Replacements in a minibinder against a bacterial alpha/beta hydrolase fold

Target, a bacterial alpha/beta hydrolase fold: MIPEIKSLKFPKSNIISINGIELEVFEAGKENIGNPIVLCHGFPEHAFSWHYQILALAKAGYHVIVPNQRGYGNSSRPKEVTAYDITHLTDDLVAILQLIT

Starting binder: SVPEDIAPILNVDALFNPVEKIEIDGLPFYAPYRRDENGEPELVFLLAVRRKGKPVIFVVTEKTLKVVAEMYRRLN

Computed backbone of the complex, before any changes:
Amino acid sequence: MIPEIKSLKFPKSNIISINGIELEVFEAGKENIGNPIVLCHGFPEHAFSWHYQILALAKAGYHVIVPNQRGYGNSSRPKEVTAYDITHLTDDLVAILQLIT
Amino acid sequence: SVPEDIAPILNVDALFNPVEKIEIDGLPFYAPYRRDENGEPELVFLLAVRRKGKPVIFVVTEKTLKVVAEMYRRLN
Repeated sequence: MIPEIKSLKFPKSNIISINGIELEVFEAGKENIGNPIVLCHGFPEHAFSWHYQILALAKAGYHVIVPNQRGYGNSSRPKEVTAYDITHLTDDLVAILQLIT
Repeated sequence: SVPEDIAPILNVDALFNPVEKIEIDGLPFYAPYRRDENGEPELVFLLAVRRKGKPVIFVVTEKTLKVVAEMYRRLN
């Protein structure tokens, strides 16, 4: 088996279920004692835009969390335009915050 | 204090700025640069959000500012 092109430069992801959708979340430094850092991509963008930061921050002792927001990456892509209003986007960040605190 | 929560982050080579506080929508953001894969600087925005006394640092781009600001207002 060729080791799957390991994302050795980019951490593993998990899928979390929140607010009636699924979000793909990349995580590094889960065992670190430094403050959690959430890196939120812009639009249009992806979690991968933080590639240069995520491992450096984890190496510096922080717990780093990098979500793909709704509509991006392997996260849910609801079709309704209203699913992307500020309330929904904010709810997602609140849910992430609740999961890591 | 906020400087102690943030200052060490700004010493990581991947994010840099000599600690510049900027008020956006009445909130105390810090605006470091992130280095992209080409080494080019891009301005990003950093806000400490507390939940149950635990500080969590959100780093966002300009397009995500309003979302994180709304979350801050709900929680702080």

All structures and outcomes described here were predicted by computation, and no affinity was measured.

1. The binder mutant Arg34→Asp + Leu75→Phe was predicted to bind more weakly than the starting design. Arg34, in strand 2, had formed a salt bridge with target Glu45 and lain against Trp50 and Gln53. Aspartate, short and of the same charge as Glu45, made no lasting contact. Phe75 in helix 2 reached target Val94 and Leu97, but this apparently did not compensate, and the starting design was kept.

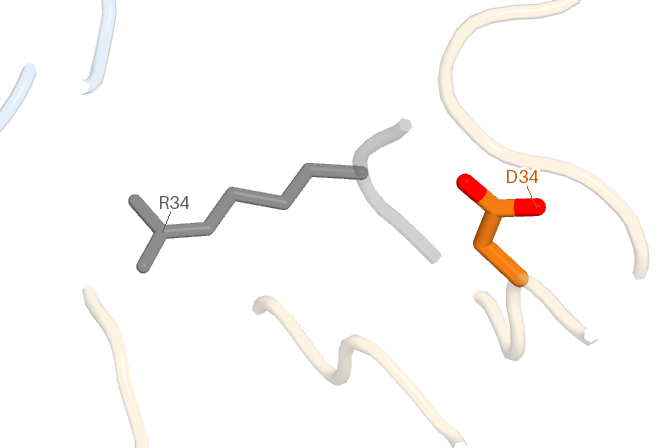
Arg34→Asp with the old binder overlaid on the new pose, the old side chain gray and the new one orange; target residues, blue in these close-ups, are too distant to appear. In every panel, a dashed line is a polar contact in that particular model; the description keeps to bonds found in a majority of the models.

2. Leu27→Val + Glu37→Ala was predicted to be advantageous. Position 27, in strand 2, stayed out of contact. In the loop at 37, glutamate had found no steady partner, whereas alanine settled against target Ser49, and binder Arg34 gained a hydrogen bond to the Ser49 backbone. A small side chain may have let the loop approach more closely, although the replacements were not tested separately. This mutant became the best design so far.

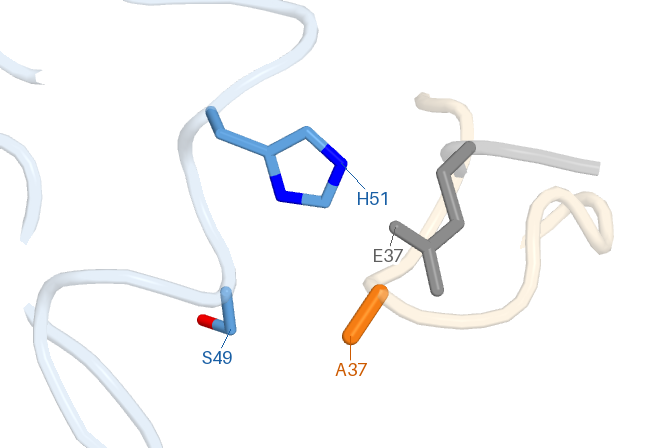
Glu37→Ala near target Ser49 and His51, with the old binder overlaid on the new pose.

3. Predicted affinity decreased with Lys21→Thr + Ala37→Lys. Position 21, in strand 1, had no steady contact in either form. Lys37 gave up the fit of alanine against target Ser49 and only grazed His51 and Tyr52, while binder Arg35 lost its packing on Tyr52. The loop seemed poorly suited to a long, charged side chain, and the mutant was set aside.

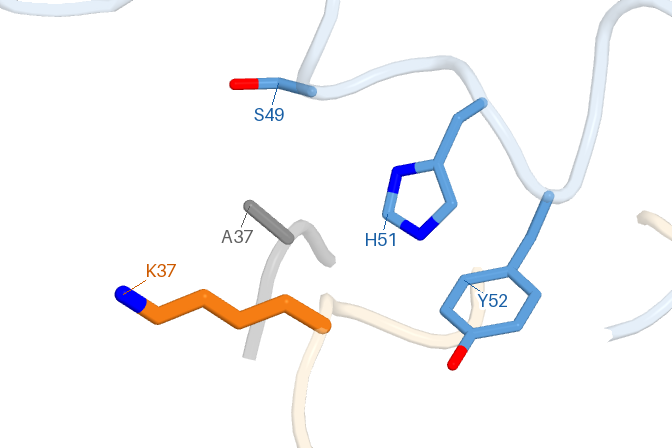
Ala37→Lys beside target Ser49, His51 and Tyr52.

4. Val44→Tyr + Phe58→Val was disfavored by the calculation. Phe58, in strand 5, had covered a hydrophobic patch of target Val38, Cys40, Leu93 and Leu97, of which the smaller valine reached only Leu97. Tyrosine in the loop at 44 merely brushed target Trp50, against which valine had packed, and the salt bridge from binder Arg34 disappeared. Either replacement could have contributed, and neither was kept.

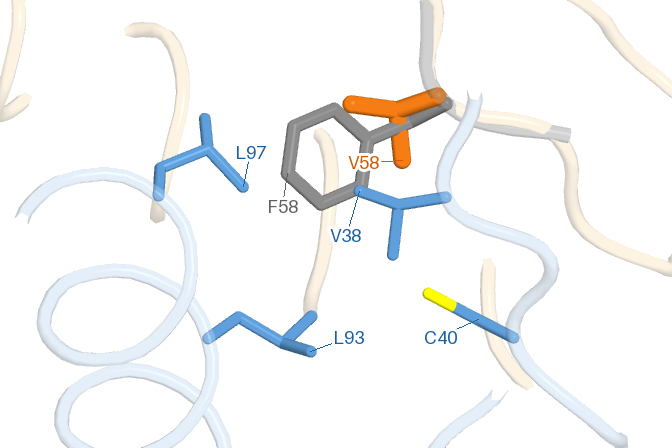
Phe58→Val with target Val38, Cys40, Leu93 and Leu97.

5. Val59→Leu + Lys63→Asn was predicted to be tolerated, with no clear gain. Leu59 preserved the pairing of strand 5 with the backbone of target Val38 and Cys40, and still packed against Leu39 and Trp50. In helix 2, Asn63 retained the hydrogen bond that lysine had made to the target Phe43 backbone and also touched Gly42. Each new residue evidently did much the same job as the old, and the best design so far was unchanged.

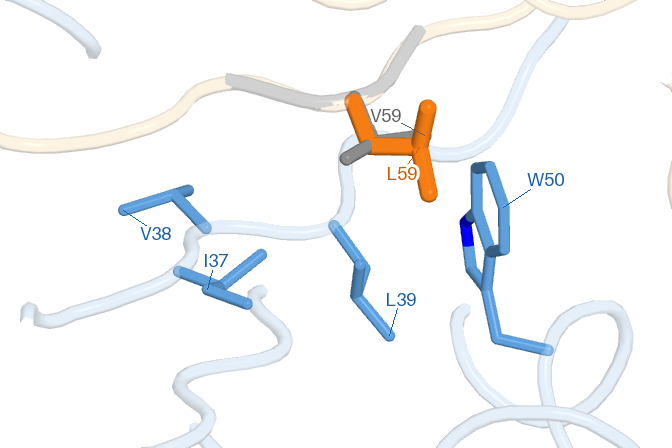
Val59→Leu among target Ile37, Val38, Leu39 and Trp50.

6. Pro3→Glu + Ala14→Asn gave a better predicted binder. Neither new side chain, in helix 1 or the following loop, held a steady contact, and the packing of Ala14 on target Gln53 was lost. However, neighboring binder Leu15 now lay against target Gln53, Ala56 and Leu57. The benefit may have been indirect, through a loop arrangement that presented leucine to a largely nonpolar surface. Both replacements were carried forward.

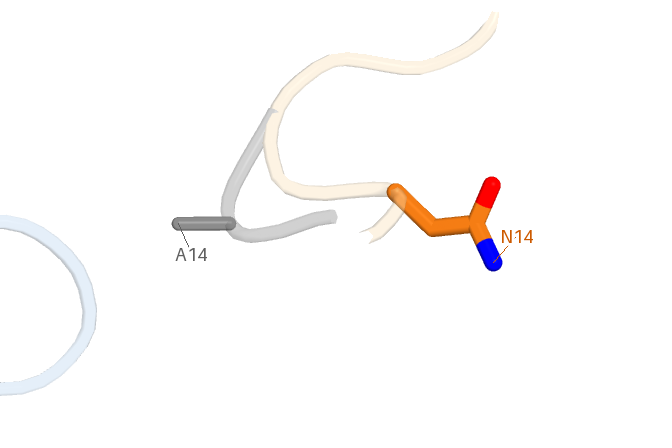
Ala14→Asn with the old binder overlaid on the new pose and no target residue near enough to draw.

7. Gly39→Met + Val67→Trp was expected to be a much weaker binder. Tryptophan in helix 2 touched the same target residues as valine, Leu89, Thr90 and Leu93, so its bulk bought no new partners. Met39 in strand 3 lost the marginal contact of glycine with target Tyr52. Binder Arg34 and Arg35 also lost hydrogen bonds to target Ser49, Gln53 and Tyr52. Either enlargement might have disturbed the fit, and both were dropped.

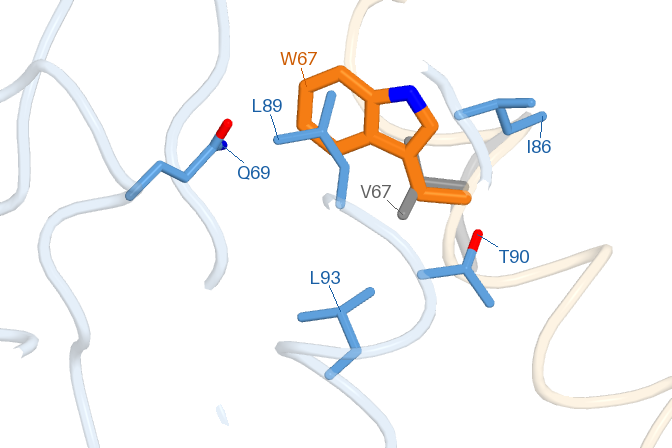
Val67→Trp with target Gln69, Ile86, Leu89, Thr90 and Leu93.

8. Pro8→Arg + Glu42→Met was predicted to be damaging. Methionine in strand 3 removed a negative charge close to target Glu45, which should in principle have relieved repulsion. In helix 1, however, Arg8 lost the light touch of proline on target Tyr62, and binder Ile6 took the place of Ile9 against target Ile37 and Tyr62, while binder Val12 left Leu57. A rearranged helix may have outweighed any electrostatic benefit. The mutant was not retained.

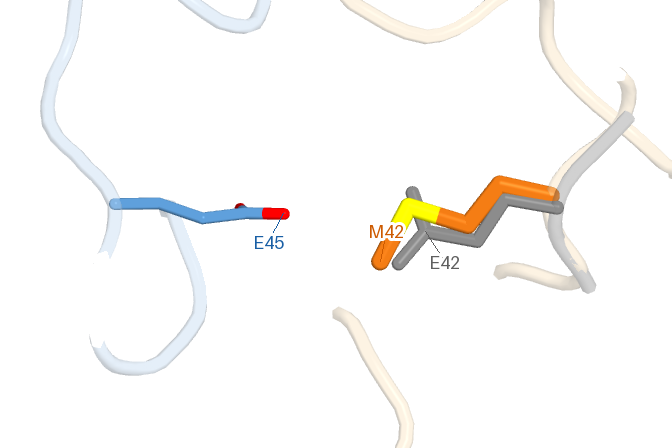
Glu42→Met beside target Glu45.

9. Predicted affinity was essentially unchanged by Lys63→Arg + Lys66→Tyr, both in helix 2. Arg63 packed on target Phe43, as lysine had, and donated a hydrogen bond to its backbone. Tyr66, like the lysine before it, scarcely reached target Ile86. Position 63 thus appeared to accept several polar side chains, and the best design so far stood.

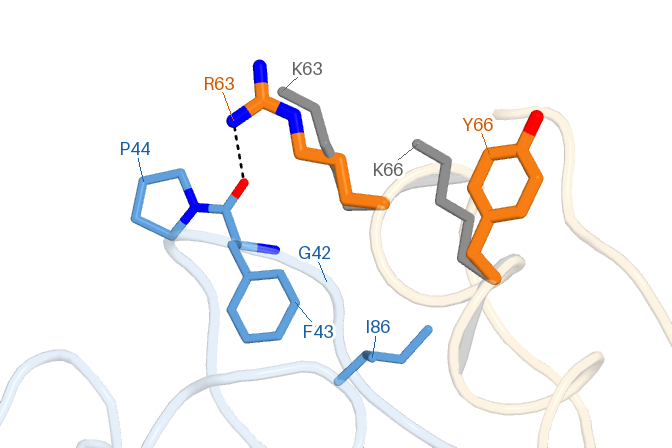
Lys63→Arg + Lys66→Tyr with target Gly42, Phe43, Pro44 and Ile86.

10. Val49→Ile + Arg51→Ser, both in strand 4, was neutral in the calculation. Ile49 made looser contact with target Leu97 than valine had. Ser51 no longer reached target Gln98 but kept the contact with Leu97 and the hydrogen bond to Thr101, while binder Lys52 gained a hydrogen bond to the Gln98 backbone. A small hydroxyl side chain and its neighbor apparently covered for arginine, but without a gain the pair was not adopted.

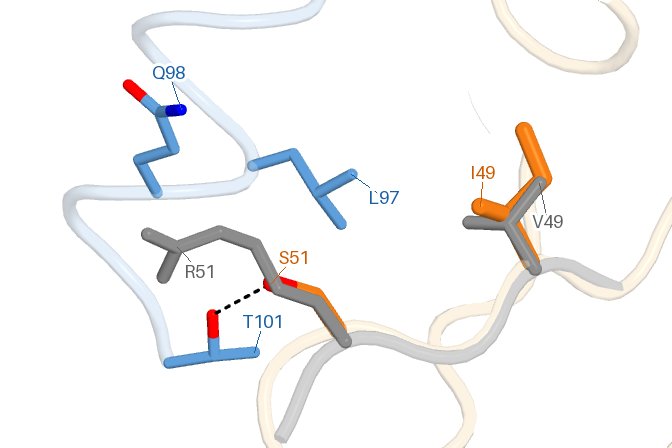
Arg51→Ser + Val49→Ile with target Leu97, Gln98 and Thr101.

11. Ala37→Pro + Pro55→Val was strongly disfavored by the calculation. Ala37 had packed on target Ser49 and hydrogen-bonded through its backbone to His51; proline, which has no amide hydrogen, lay against Tyr52 instead. In strand 5, Val55 exchanged the packing of proline on target Asn35 for backbone hydrogen bonds with Pro36 and Val38. The binder shifted, and its Arg34 lost hold of target Ser49 and Trp50. The new strand pairing may have been incompatible with those contacts, and the mutant was discarded.

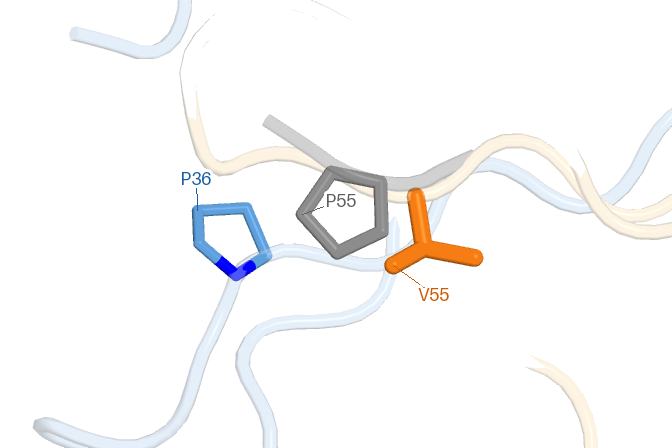
Pro55→Val near target Pro36, with the old binder overlaid on the new pose.

12. Phe16→Leu + Lys54→Tyr yielded a poorer predicted binder. Lys54, in strand 5, had rested against target Pro36 and Thr101, whereas tyrosine found no steady partner. Leucine in the loop at 16 lost the slight contact of phenylalanine with target Leu57. The flexible lysine chain may have fitted where a rigid ring could not, though the two effects were not separated. Neither replacement was kept.

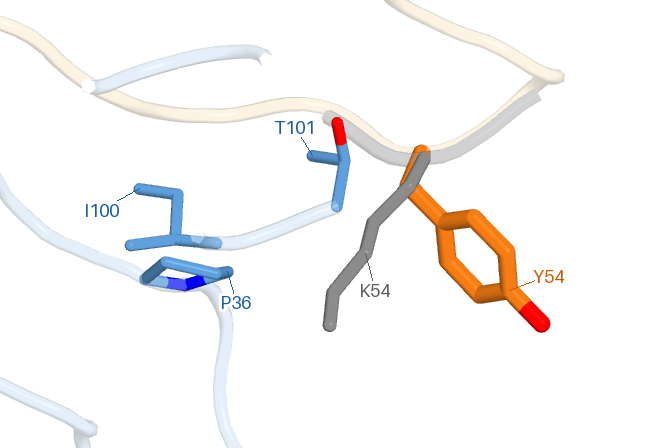
Lys54→Tyr with target Pro36, Ile100 and Thr101.

13. With Phe16→Leu + Asp36→Phe, predicted affinity fell. Leu16 again made no steady contact, and Phe36 in strand 2 only skimmed target Ser49, Tyr52 and Gln53, little more than aspartate had done. Binder Ile9 left target Ile37 and Tyr62, and binder Val12 left Leu57. The replacement shared with mutant 12 cast suspicion on Leu16 without proving it responsible, and this pair was also set aside.

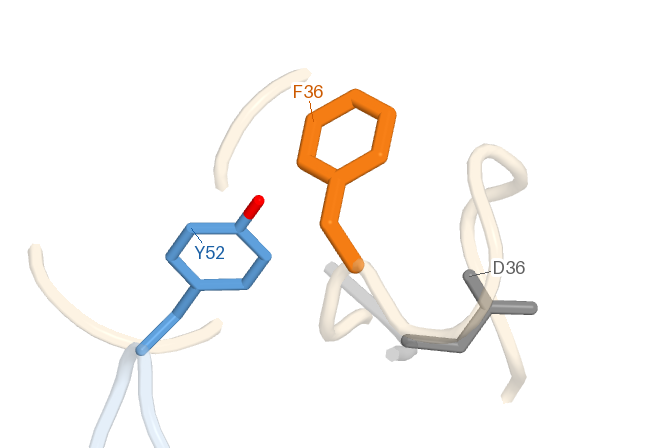
Asp36→Phe beside target Tyr52.

14. Arg35→Tyr + Arg51→Leu was expected to be a weaker binder. Tyr35 in strand 2 kept the backbone hydrogen bond to target Gln53 but lost both the hydrogen bond and the packing that arginine had made with Tyr52. Leu51 still touched target Leu97, Gln98 and Thr101, but its hydrocarbon side chain could not hydrogen-bond to Thr101, as arginine and serine had. The loss of polar contacts at both sites plausibly explained the result, and both arginines were retained.

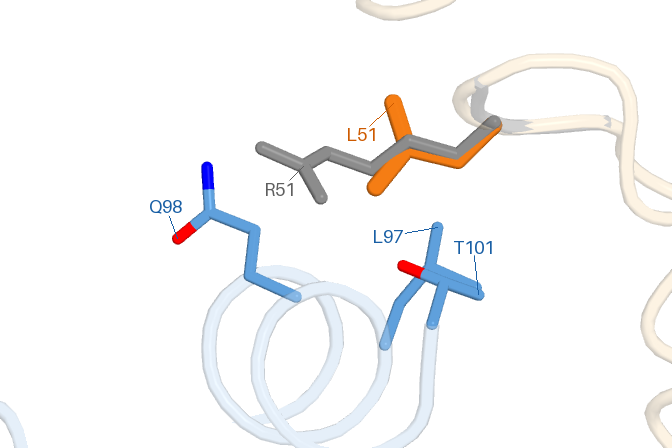
Arg51→Leu with target Leu97, Gln98 and Thr101.

15. Leu15→Ala + Pro55→Val was predicted to be severely damaging. Alanine in the loop still reached target Gln53 and Leu57, adding a backbone hydrogen bond to Gln53, but lost Ala56. Val55 again paired with the backbone of target Pro36 and Val38, the binder again shifted, and its Arg34 lost hydrogen bonds to target Ser49 and Gln53. The resemblance to mutant 11 suggested that Pro55 helped to fix the alignment of strand 5. The mutant was dropped.

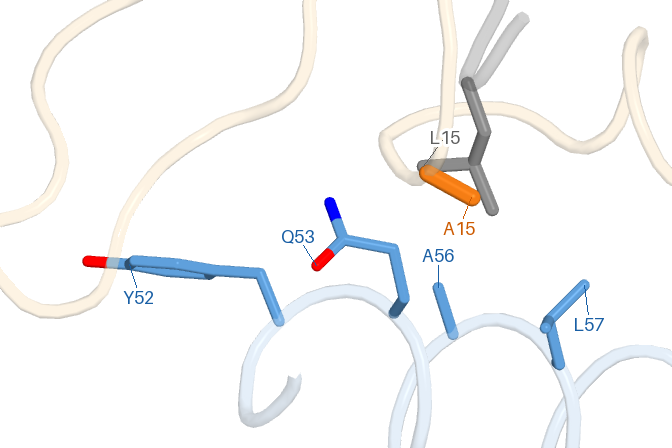
Leu15→Ala with target Tyr52, Gln53, Ala56 and Leu57.

16. The calculation disfavored Asp36→Gln + Ala37→Val. Gln36 remained at the fringe of the interface, grazing target Tyr52. Val37 packed on Tyr52 but lost the contact with target Ser49 and the backbone hydrogen bond to His51. Like glutamate, lysine and proline, valine failed to reproduce the fit of alanine, consistent with limited room in this loop. The best design so far was retained.

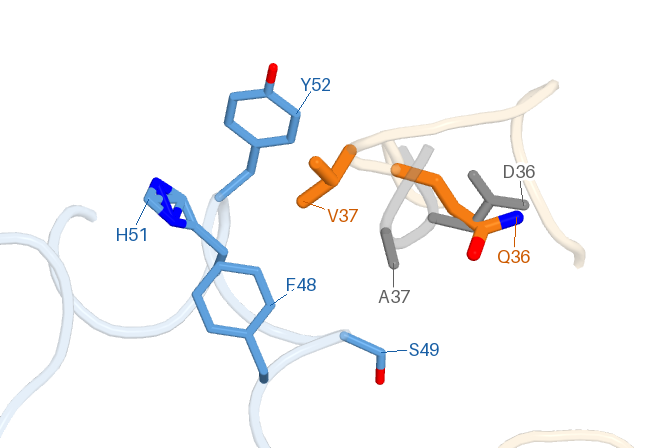
Ala37→Val + Asp36→Gln with target Phe48, Ser49, His51 and Tyr52.

17. Predicted affinity decreased sharply with Arg34→Leu + Arg51→Ser. Leu34 packed on target Trp50 and Gln53 but could not supply the hydrogen bonds of arginine to Ser49 and Gln53. Nearby, binder Arg35 lost target Tyr52, and binder Ala37 lost its bond to His51. Ser51 kept its hydrogen bond to target Thr101 and had been tolerated in mutant 10, so the loss of Arg34 was the likelier cause. Neither replacement was adopted.

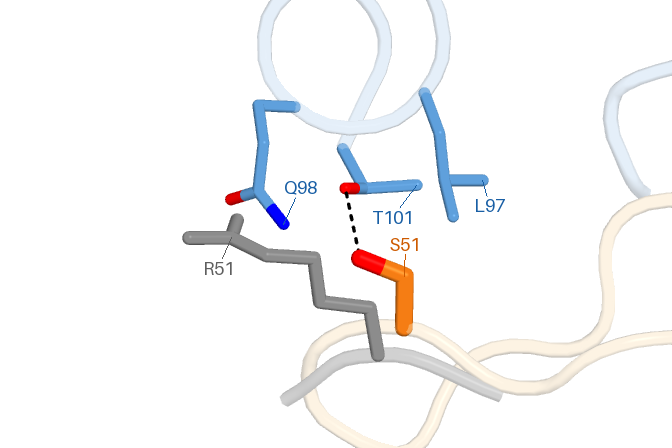
Arg51→Ser with target Leu97, Gln98 and Thr101.

18. Leu46→Phe + Ala69→Ile was favored by the calculation. Neither position, in strand 4 and helix 2 respectively, made steady contact with the target before or after. Elsewhere, binder Phe16 gained packing on target Gln53 and Leu57, and binder Glu70 on Ile86, while binder Val68 left Leu93. The larger hydrophobic residues may have adjusted the binder's own packing, but the contacts offered no direct explanation. This mutant became the best design so far.

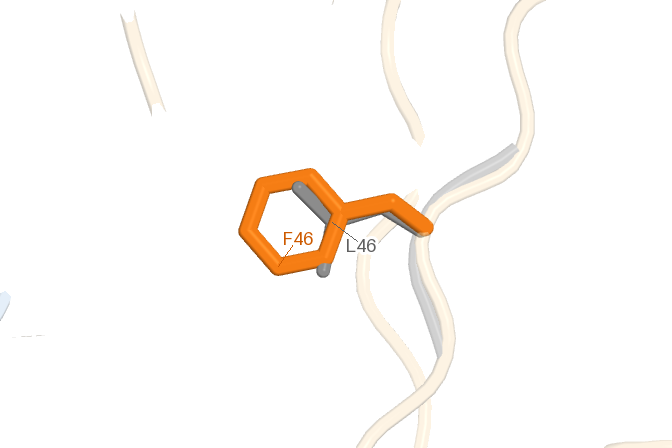
Leu46→Phe, with no target residue near enough to draw.

19. Arg35→Tyr + Val67→Tyr was a poorer predicted binder. Tyr35 again lost the contacts of arginine with target Tyr52, and binder Ala37 lost Ser49 and His51. Tyr67 kept target Leu89 but traded Thr90 and Leu93 for Phe43 and Ile86. Together with mutant 7, this suggested that compact valine suited the site better than an aromatic ring, although neither ring was tested alone. The pair was not kept.

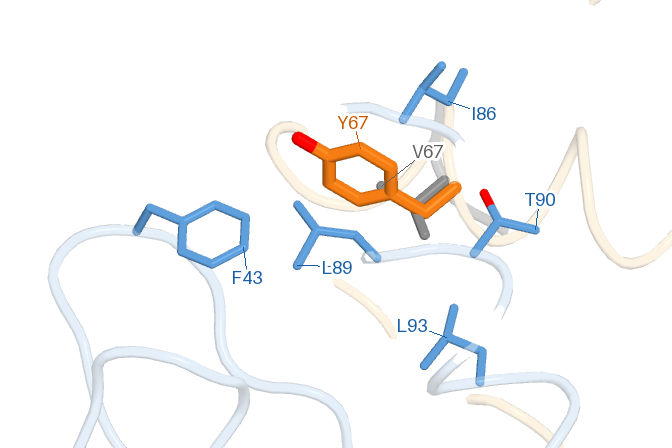
Val67→Tyr with target Phe43, Ile86, Leu89, Thr90 and Leu93.

The best design overall was mutant 18, which carried Pro3→Glu + Ala14→Asn + Leu27→Val + Glu37→Ala + Leu46→Phe + Ala69→Ile. It was a far better predicted binder than the starting design, with a confidently modelled interface.

Final binder: SVEEDIAPILNVDNLFNPVEKIEIDGVPFYAPYRRDANGEPELVFFLAVRRKGKPVIFVVTEKTLKVVIEMYRRLN

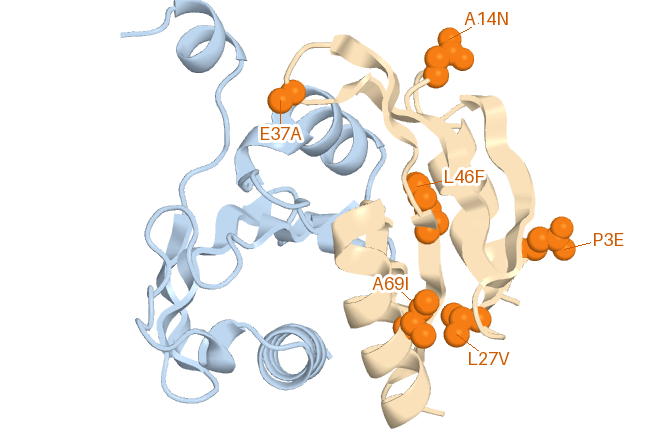
The final complex, with the target pale blue, the binder pale orange and the side chains that differ from the start as orange spheres.

The predictions favored a binder that paired its strand 5, through Ile57 and Val59, with the backbone of target Pro36, Val38 and Cys40, and covered the adjoining hydrophobic surface. That meant a large nonpolar residue such as Phe58 against target Val38, Leu93 and Leu97, and aliphatic residues at binder positions 56, 59 and 67. Binder Ile9, Val12, Leu15 and Phe16 extended the nonpolar cover to target Ile37, Ala56, Leu57 and Tyr62. Around target Glu45 and Ser49 to Gln53, the preference was for long hydrogen-bond donors, Arg34 and Arg35, with a small alanine at 37. Binder Arg74 supplied a salt bridge to target Asp91, and positions 51 and 63 accepted more than one polar side chain.

Since replacements came in pairs, the cautions about single positions remained inferences. The predictions argued against removing Arg34, Arg35 or Pro55, enlarging Ala37, shrinking Phe58 or Phe16, and placing aromatic rings at 54 or 67. They also favored keeping changes outside the interface in view, as most of the retained replacements made no steady contact with the target.